Interviewer: The target is a bacterial DsrE/DsrF-like family protein: MKKFLVVPLMMMMYTGYAQTTDAQLRQNREYTGAVAKQKQYHAIYQLDKNDPKVIQKAIRNINNALNDPRLKGKLQIELVAFSAGTDAYLKGNEYEEALKALVGRGVIVAQCQNTLEERKIPKEQLYDFIALVPSGNGELIIRQAEGWSVVKP

The starting design is a 72-residue minibinder: VTQAEVYRQLKAALRELKRKYYKSGGADYSKYREARFKLYLKYKKLKKGGTSADYEELDKELREYRRALRSQ

Backbone model:
Amino acid sequence: MKKFLVVPLMMMMYTGYAQTTDAQLRQNREYTGAVAKQKQYHAIYQLDKNDPKVIQKAIRNINNALNDPRLKGKLQIELVAFSAGTDAYLKGNEYEEALKALVGRGVIVAQCQNTLEERKIPKEQLYDFIALVPSGNGELIIRQAEGWSVVKP
Amino acid sequence: VTQAEVYRQLKAALRELKRKYYKSGGADYSKYREARFKLYLKYKKLKKGGTSADYEELDKELREYRRALRSQ
Repeated sequence: MKKFLVVPLMMMMYTGYAQTTDAQLRQNREYTGAVAKQKQYHAIYQLDKNDPKVIQKAIRNINNALNDPRLKGKLQIELVAFSAGTDAYLKGNEYEEALKALVGRGVIVAQCQNTLEERKIPKEQLYDFIALVPSGNGELIIRQAEGWSVVKP
Repeated sequence: VTQAEVYRQLKAALRELKRKYYKSGGADYSKYREARFKLYLKYKKLKKGGTSADYEELDKELREYRRALRSQ
């Protein structure tokens, strides 16, 4: 009686590295994102580059996060600048109004004091509304220990 | 001289300063930053508005500055 050999062969046809199914693809398409179950969310964004595209992306991504309907009214953000990213906060650049708008949305915009010292940048050359922190890396460490998400845009 | 004409002069000065800095390969960022800060202060003064004499003074300062940039 050879009927048992047919069953193993049928299982081999179904058990290999089966191709991704249309049902799996449809199930993925139906995903709509994580549910924001916590009452508050916190993120610190690090800005260490002076490339205009990177600076503009950081500002855009922060605004997108603040506009996320799952996070609206629940999200606190800090933008900390250090190294070359300090250039985003210096008077005479193109970012003053965008940074003011972030502050108006409750974003903390903070500058590493160590970077100012290392680069010999007088603090009066920062926009007047920029907060000062002793170190950018210290700010990241403290916020991470507090459960803040650490983002690099 | 109008506020708008002075603003054009200021934008030109900033553009020329930036071009000179990047053409040098960023050789002296602190000098560039100080010059940009001085132009920012002129921009804030211009934005506040003023008299015709104020605009004429700013225009003269910006034209002299642009000449200095071109001569090095």

Which part of the target concerns us?

Designer: The site combines helical residues P52, Q56, A84, D87, R119, E124 and Q125 with loop residues N50, L90 through E94, K120 and I121. The starting binder has no reliable placement on the target. All structures and outcomes here come from computer predictions, with nothing measured in an assay.

Interviewer: What does E34S do in the binder's second helix?

Designer: The modelled interface deteriorates. Neither glutamate nor serine gives a reliable pose, so contacts cannot explain why.

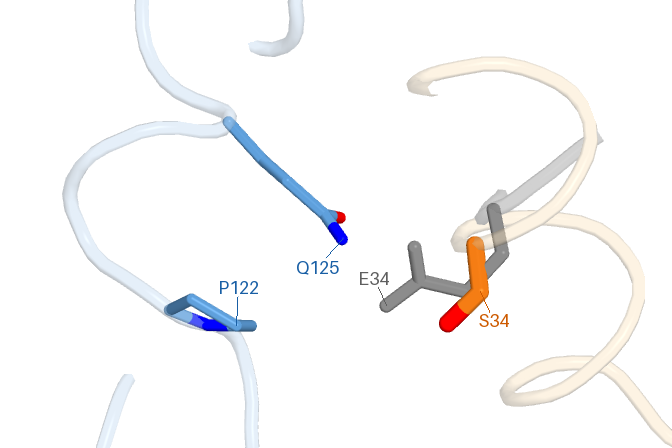
E34S near target P122 and Q125, with the old side chain gray, the new one orange and target residues blue. In every panel, a dashed line is a polar contact in that particular model; the text follows the consensus of the predictions, so the two can differ.

Interviewer: And Y40W, along the same helix?

Designer: This mutant is predicted to bind worse. With the larger ring, the placement is still uncertain, and the start remains the running best.

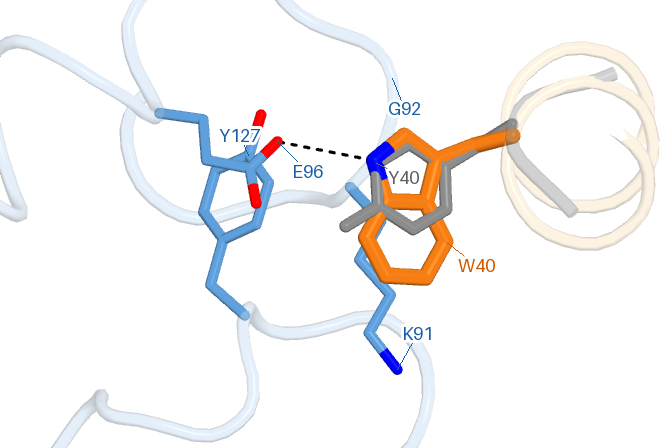
Y40W with target K91, G92, E96 and Y127.

Interviewer: What about E34D?

Designer: The modelled interface improves greatly, making this the running best. The binder now has a definite pose, with D34 hydrogen bonding to target Q125. Aspartate keeps glutamate's charge on a shorter arm, which may hold the acid at a more suitable distance.

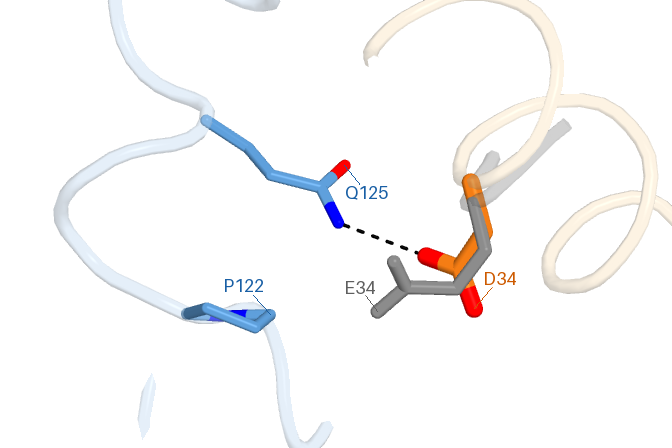
E34D with target P122 and Q125.

Interviewer: How does S30E fare, a turn earlier?

Designer: The modelled interface is essentially unchanged, so serine stays. It has no consistent partner, and glutamate only grazes target R119, despite their opposite charges.

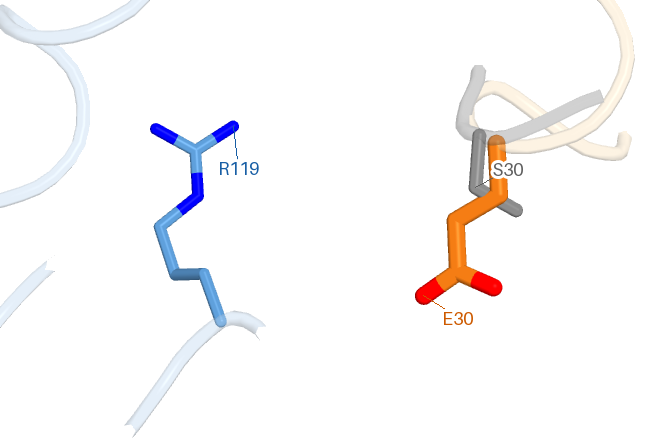
S30E with target R119.

Interviewer: And F37W, also in the second helix?

Designer: It is predicted to bind much worse. F37 rests against target K91, E124 and Q125, whereas the mutant cannot be placed reliably. The bulkier ring may not fit this arrangement.

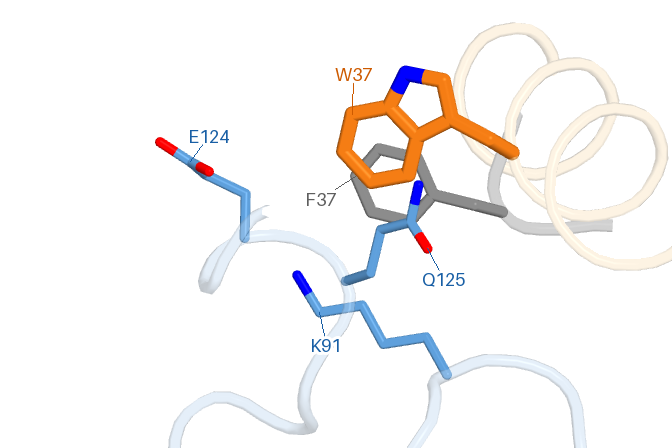
F37W with target K91, E124 and Q125.

Interviewer: What happens with K18A in the first helix?

Designer: The modelled interface deteriorates sharply and the pose becomes uncertain. K18 has no lasting contact with the target, so the contacts leave this unexplained.

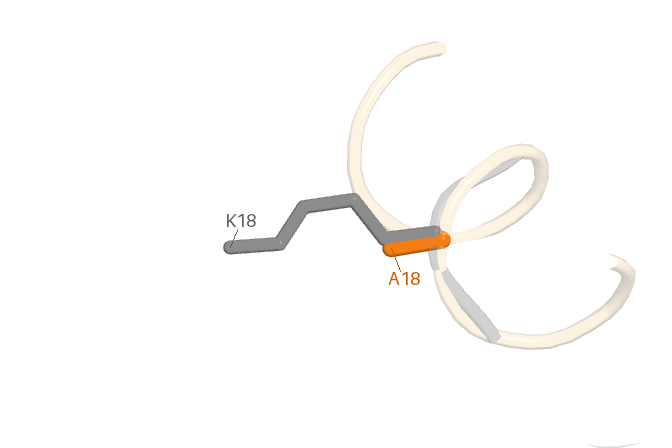
K18A, with the mutant laid onto the earlier design's pose.

Interviewer: What about Y40F?

Designer: Predicted binding is much worse, with no dependable pose. Y40 lies against target K91, G92, E96 and Y127 and hydrogen bonds to E96. Phenylalanine lacks only the hydroxyl, suggesting that this group helps secure the binder here.

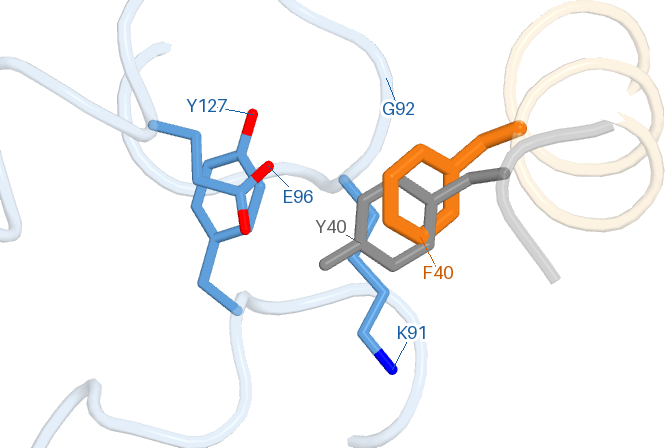
Y40F with target K91, G92, E96 and Y127.

Interviewer: And L14F with Y22N, both in the first helix?

Designer: The modelled interface improves, and both mutations enter the running best. Neither old residue holds a regular contact. Now the binder shifts and F14 brushes target G92, while N22 still has no partner. Neither mutation can take the credit alone.

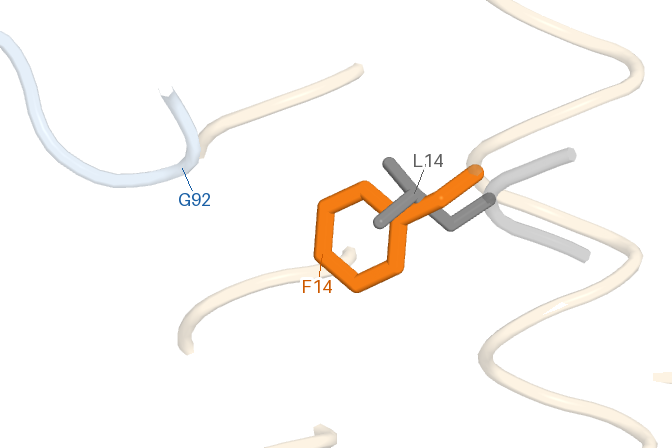
L14F with target G92.

Interviewer: What does Y29F do in the second helix?

Designer: The mutant is predicted to bind worse. Y29 sits against target D87 and L90, and phenylalanine loses both. Binder F14, K18 and S30 gain contacts, but R33 loses its packing against target Q125, and F37 against E124. The polar tip probably helps seat this ring.

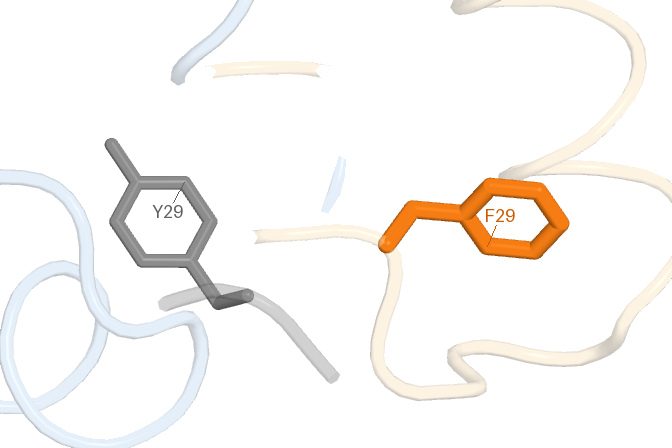
Y29F, with the old binder laid onto the new pose.

Interviewer: Suppose F14T, Y29R and Y40N come together?

Designer: The modelled interface deteriorates severely, leaving no trustworthy pose. Three rings go at once: F14 near target G92, Y29 against D87 and L90, and Y40 against K91, G92 and Y127, with its bond to E96. The blame cannot be divided.

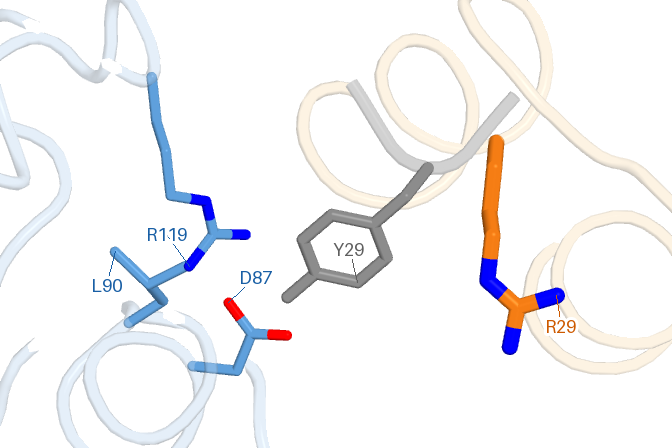
Y29R with target D87, L90 and R119, the mutant laid onto the earlier design's pose.

Interviewer: And R33L, in the second helix?

Designer: It is predicted to bind far worse, and its placement is uncertain. R33 lies along target L90, I121 and Q125 and hydrogen bonds to Q125. Leucine's side chain cannot make that bond, which may be what matters.

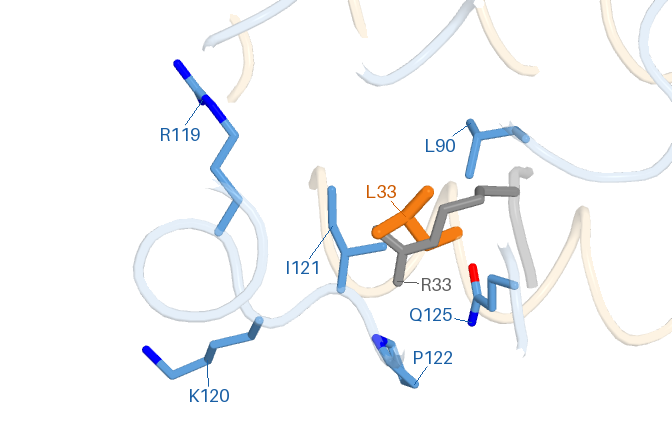
R33L with target L90, R119, K120, I121, P122 and Q125.

Interviewer: What about D34K?

Designer: The modelled interface deteriorates drastically. A long, positive side chain replaces the short acid bonded to target Q125, and the reliable pose disappears. Both length and charge could be responsible.

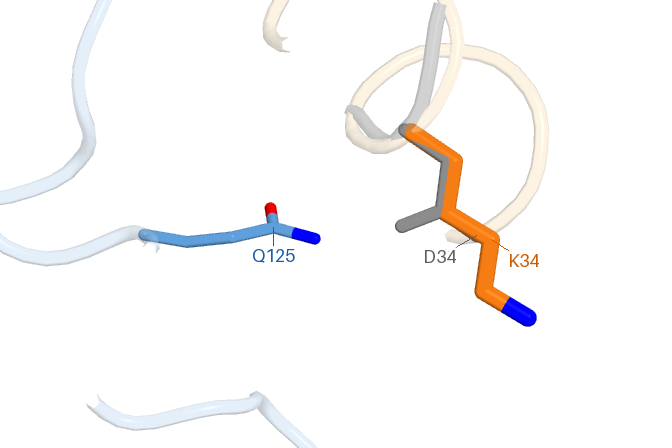
D34K with target Q125, the mutant laid onto the earlier design's pose.

Interviewer: And R36I, on the same helix?

Designer: Predicted binding is far worse, again without a settled pose. R36 hydrogen bonds to the backbone of target K91 and touches G92. Isoleucine has neither the reach nor the polar end that this loop seems to need.

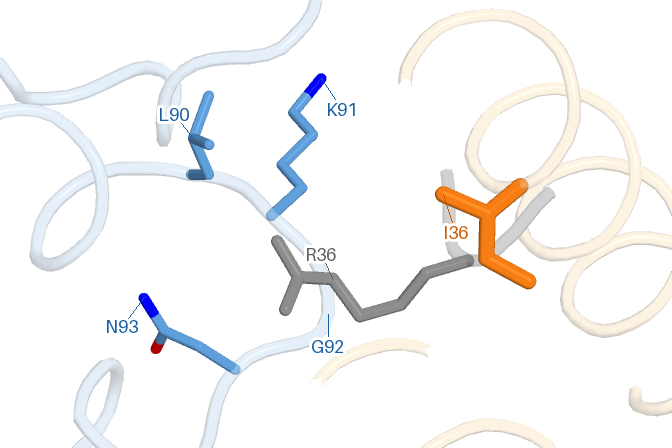
R36I with target L90, K91, G92 and N93.

Interviewer: What does K18A do in the present running best?

Designer: This time the modelled interface improves, and the mutation is kept. K18 only skims target E94, whereas A18 nestles against N50, with a backbone hydrogen bond. Binder Y7 gains a bond to the backbone of N93, R15 a salt bridge with E94, and N22 a bond to N50, though R33 leaves L90. With F14 and N22 present, a small side chain may let the first helix approach more closely.

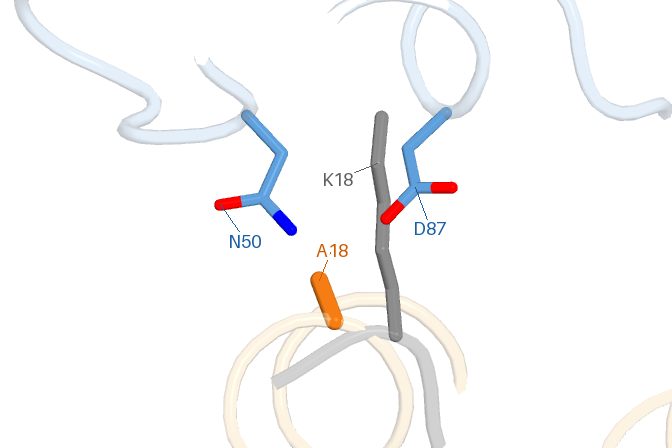
K18A with target N50 and D87, the old binder laid onto the new pose.

Interviewer: And F37W in this background?

Designer: It is predicted to bind worse. Both rings lie against target K91, E124 and Q125, so the contacts offer no explanation.

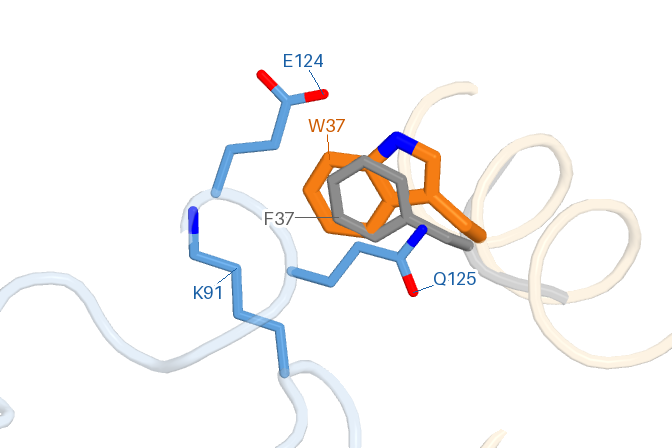
F37W with target K91, E124 and Q125.

Interviewer: How about Y29R with D34L?

Designer: The modelled interface deteriorates greatly. Y29's hydrogen bond to target R119 gives way to two positive charges close together, and leucine scarcely reaches Q125, which D34 bonds to. The binder shifts, with F14 and Y21 gaining contacts while Y7 and K11 lose theirs to target G92 and N93. Either mutation could contribute.

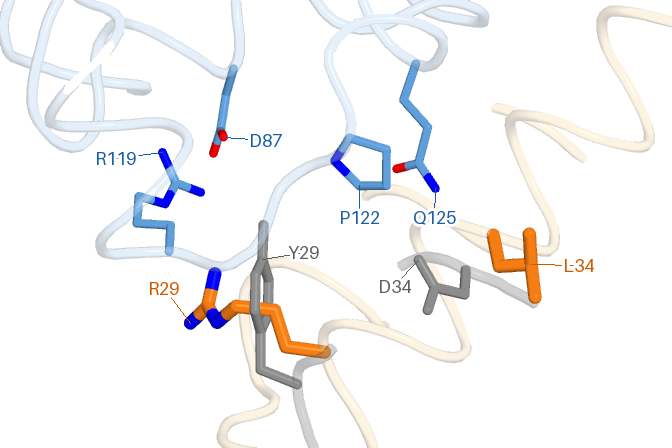
Y29R and D34L with target D87, R119, P122 and Q125.

Interviewer: And F14T alone?

Designer: The mutant is predicted to bind much worse. F14 now covers target D87, L90, N93 and Y95, and threonine holds none of them. The pose moves, giving Y29, R33 and R36 new contacts but pulling Y7 and K11 off the target's G92 and N93. The ring appears to anchor the first helix.

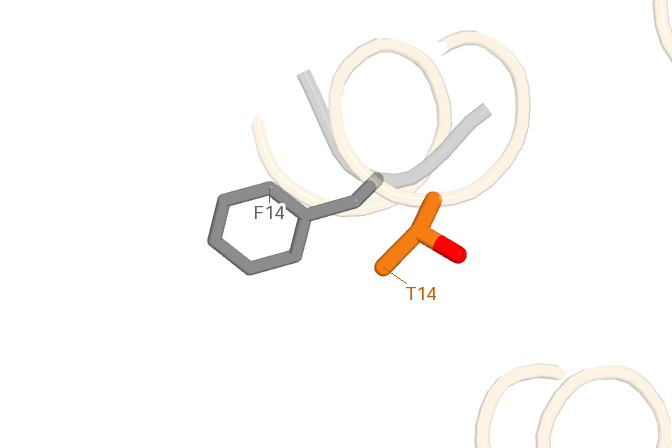
F14T, with the old binder laid onto the new pose.

Interviewer: What about S30E, R33N and F37W together?

Designer: The modelled interface improves, and all three join the running best. S30 merely brushes target R119 and K120, while E30 settles against the positive K120. N33 keeps the hydrogen bond to Q125 but gives up arginine's contact with I121 and bonds to the R119 and K120 backbone. W37 keeps phenylalanine's partners.

Binder Y29 gains packing against R119 and I121, while F14 loses Y95, D34 its bond to Q125, and R36 a bond to the G92 backbone. Since S30E and F37W bring no gain singly in earlier backgrounds, the mutations may cooperate, but R33N is never tested alone.

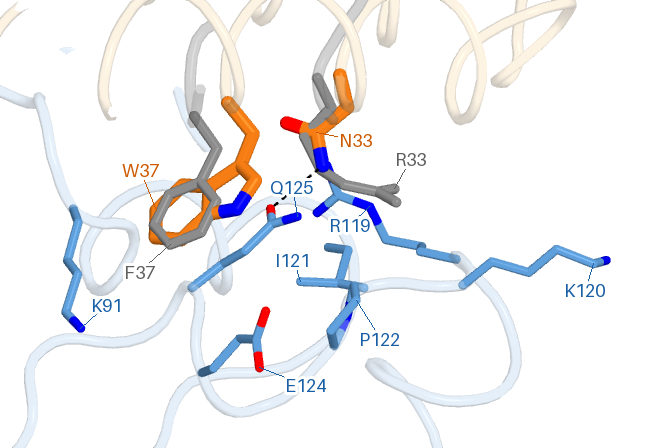
R33N and F37W with target K91, R119, K120, I121, P122, E124 and Q125.

Interviewer: And F14Y with A18Q?

Designer: The pair is predicted to bind far worse. F14's packing against target D87, L90 and N93 dwindles to glancing contact with G92 and N93. Q18 only grazes N50 and P52, losing alanine's backbone bond. Y29, Y32 and R36 gain contacts, but Y7 and K11 lose their hold on G92 and N93. Added bulk at either position may push the first helix away.

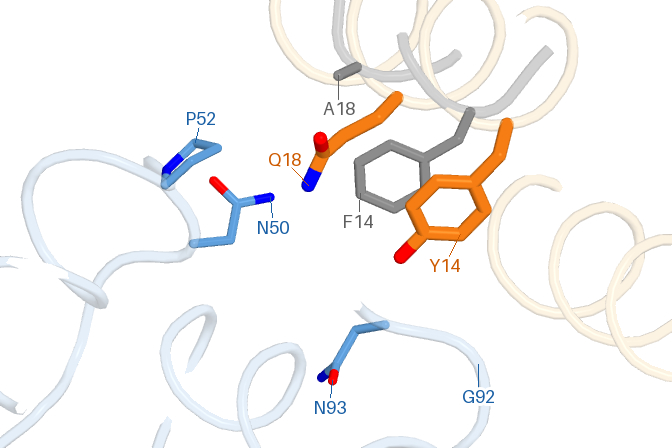
F14Y and A18Q with target N50, P52, G92 and N93, the old binder laid onto the new pose.

Interviewer: Which design comes out best overall?

Designer: The one carrying L14F, K18A, Y22N, S30E, R33N, E34D and F37W, which has a confident modelled interface and is predicted to bind far better than the start: VTQAEVYRQLKAAFRELARKYNKSGGADYEKYNDARWKLYLKYKKLKKGGTSADYEELDKELREYRRALRSQ

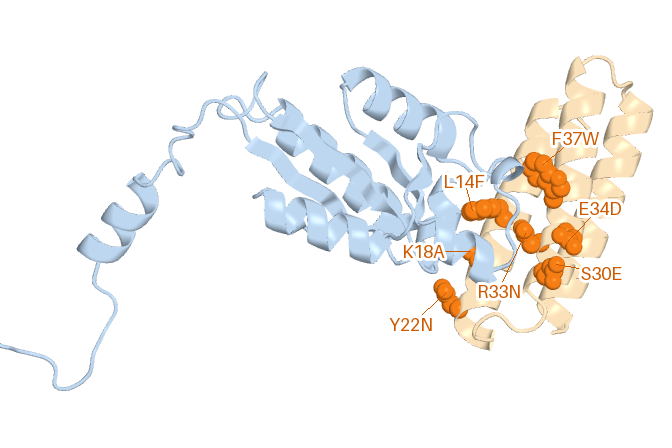
The final complex, target pale blue and binder pale orange, with side chains that differ from the start as orange spheres.

Interviewer: So what does this target want from a binder?

Designer: On the first helix, the predictions favor phenylalanine at 14 against target D87, L90 and N93 and, once F14 and N22 are present, alanine at 18 beside N50. Around them, binder Y7 and K11 hold the target's G92 to E94 stretch, R15 pairs with E94, Y21 meets A84 and R119, and N22 bonds to N50.

On the second helix, they favor tyrosine at 29 by target R119, a hydrogen bonding side chain at 33 for Q125, aspartate at 34, arginine at 36 for the K91 backbone, and tyrosine at 40 against K91 and G92. Position 37 carries a ring against K91, E124 and Q125, with tryptophan favored only alongside E30 and N33.

They argue against removing the hydroxyl at 29 or 40, shrinking 14 to threonine, putting lysine at 34, or replacing the polar side chains at 33 and 36 with greasy ones. As K18A shows, a mutation's predicted effect can reverse when the rest of the binder changes.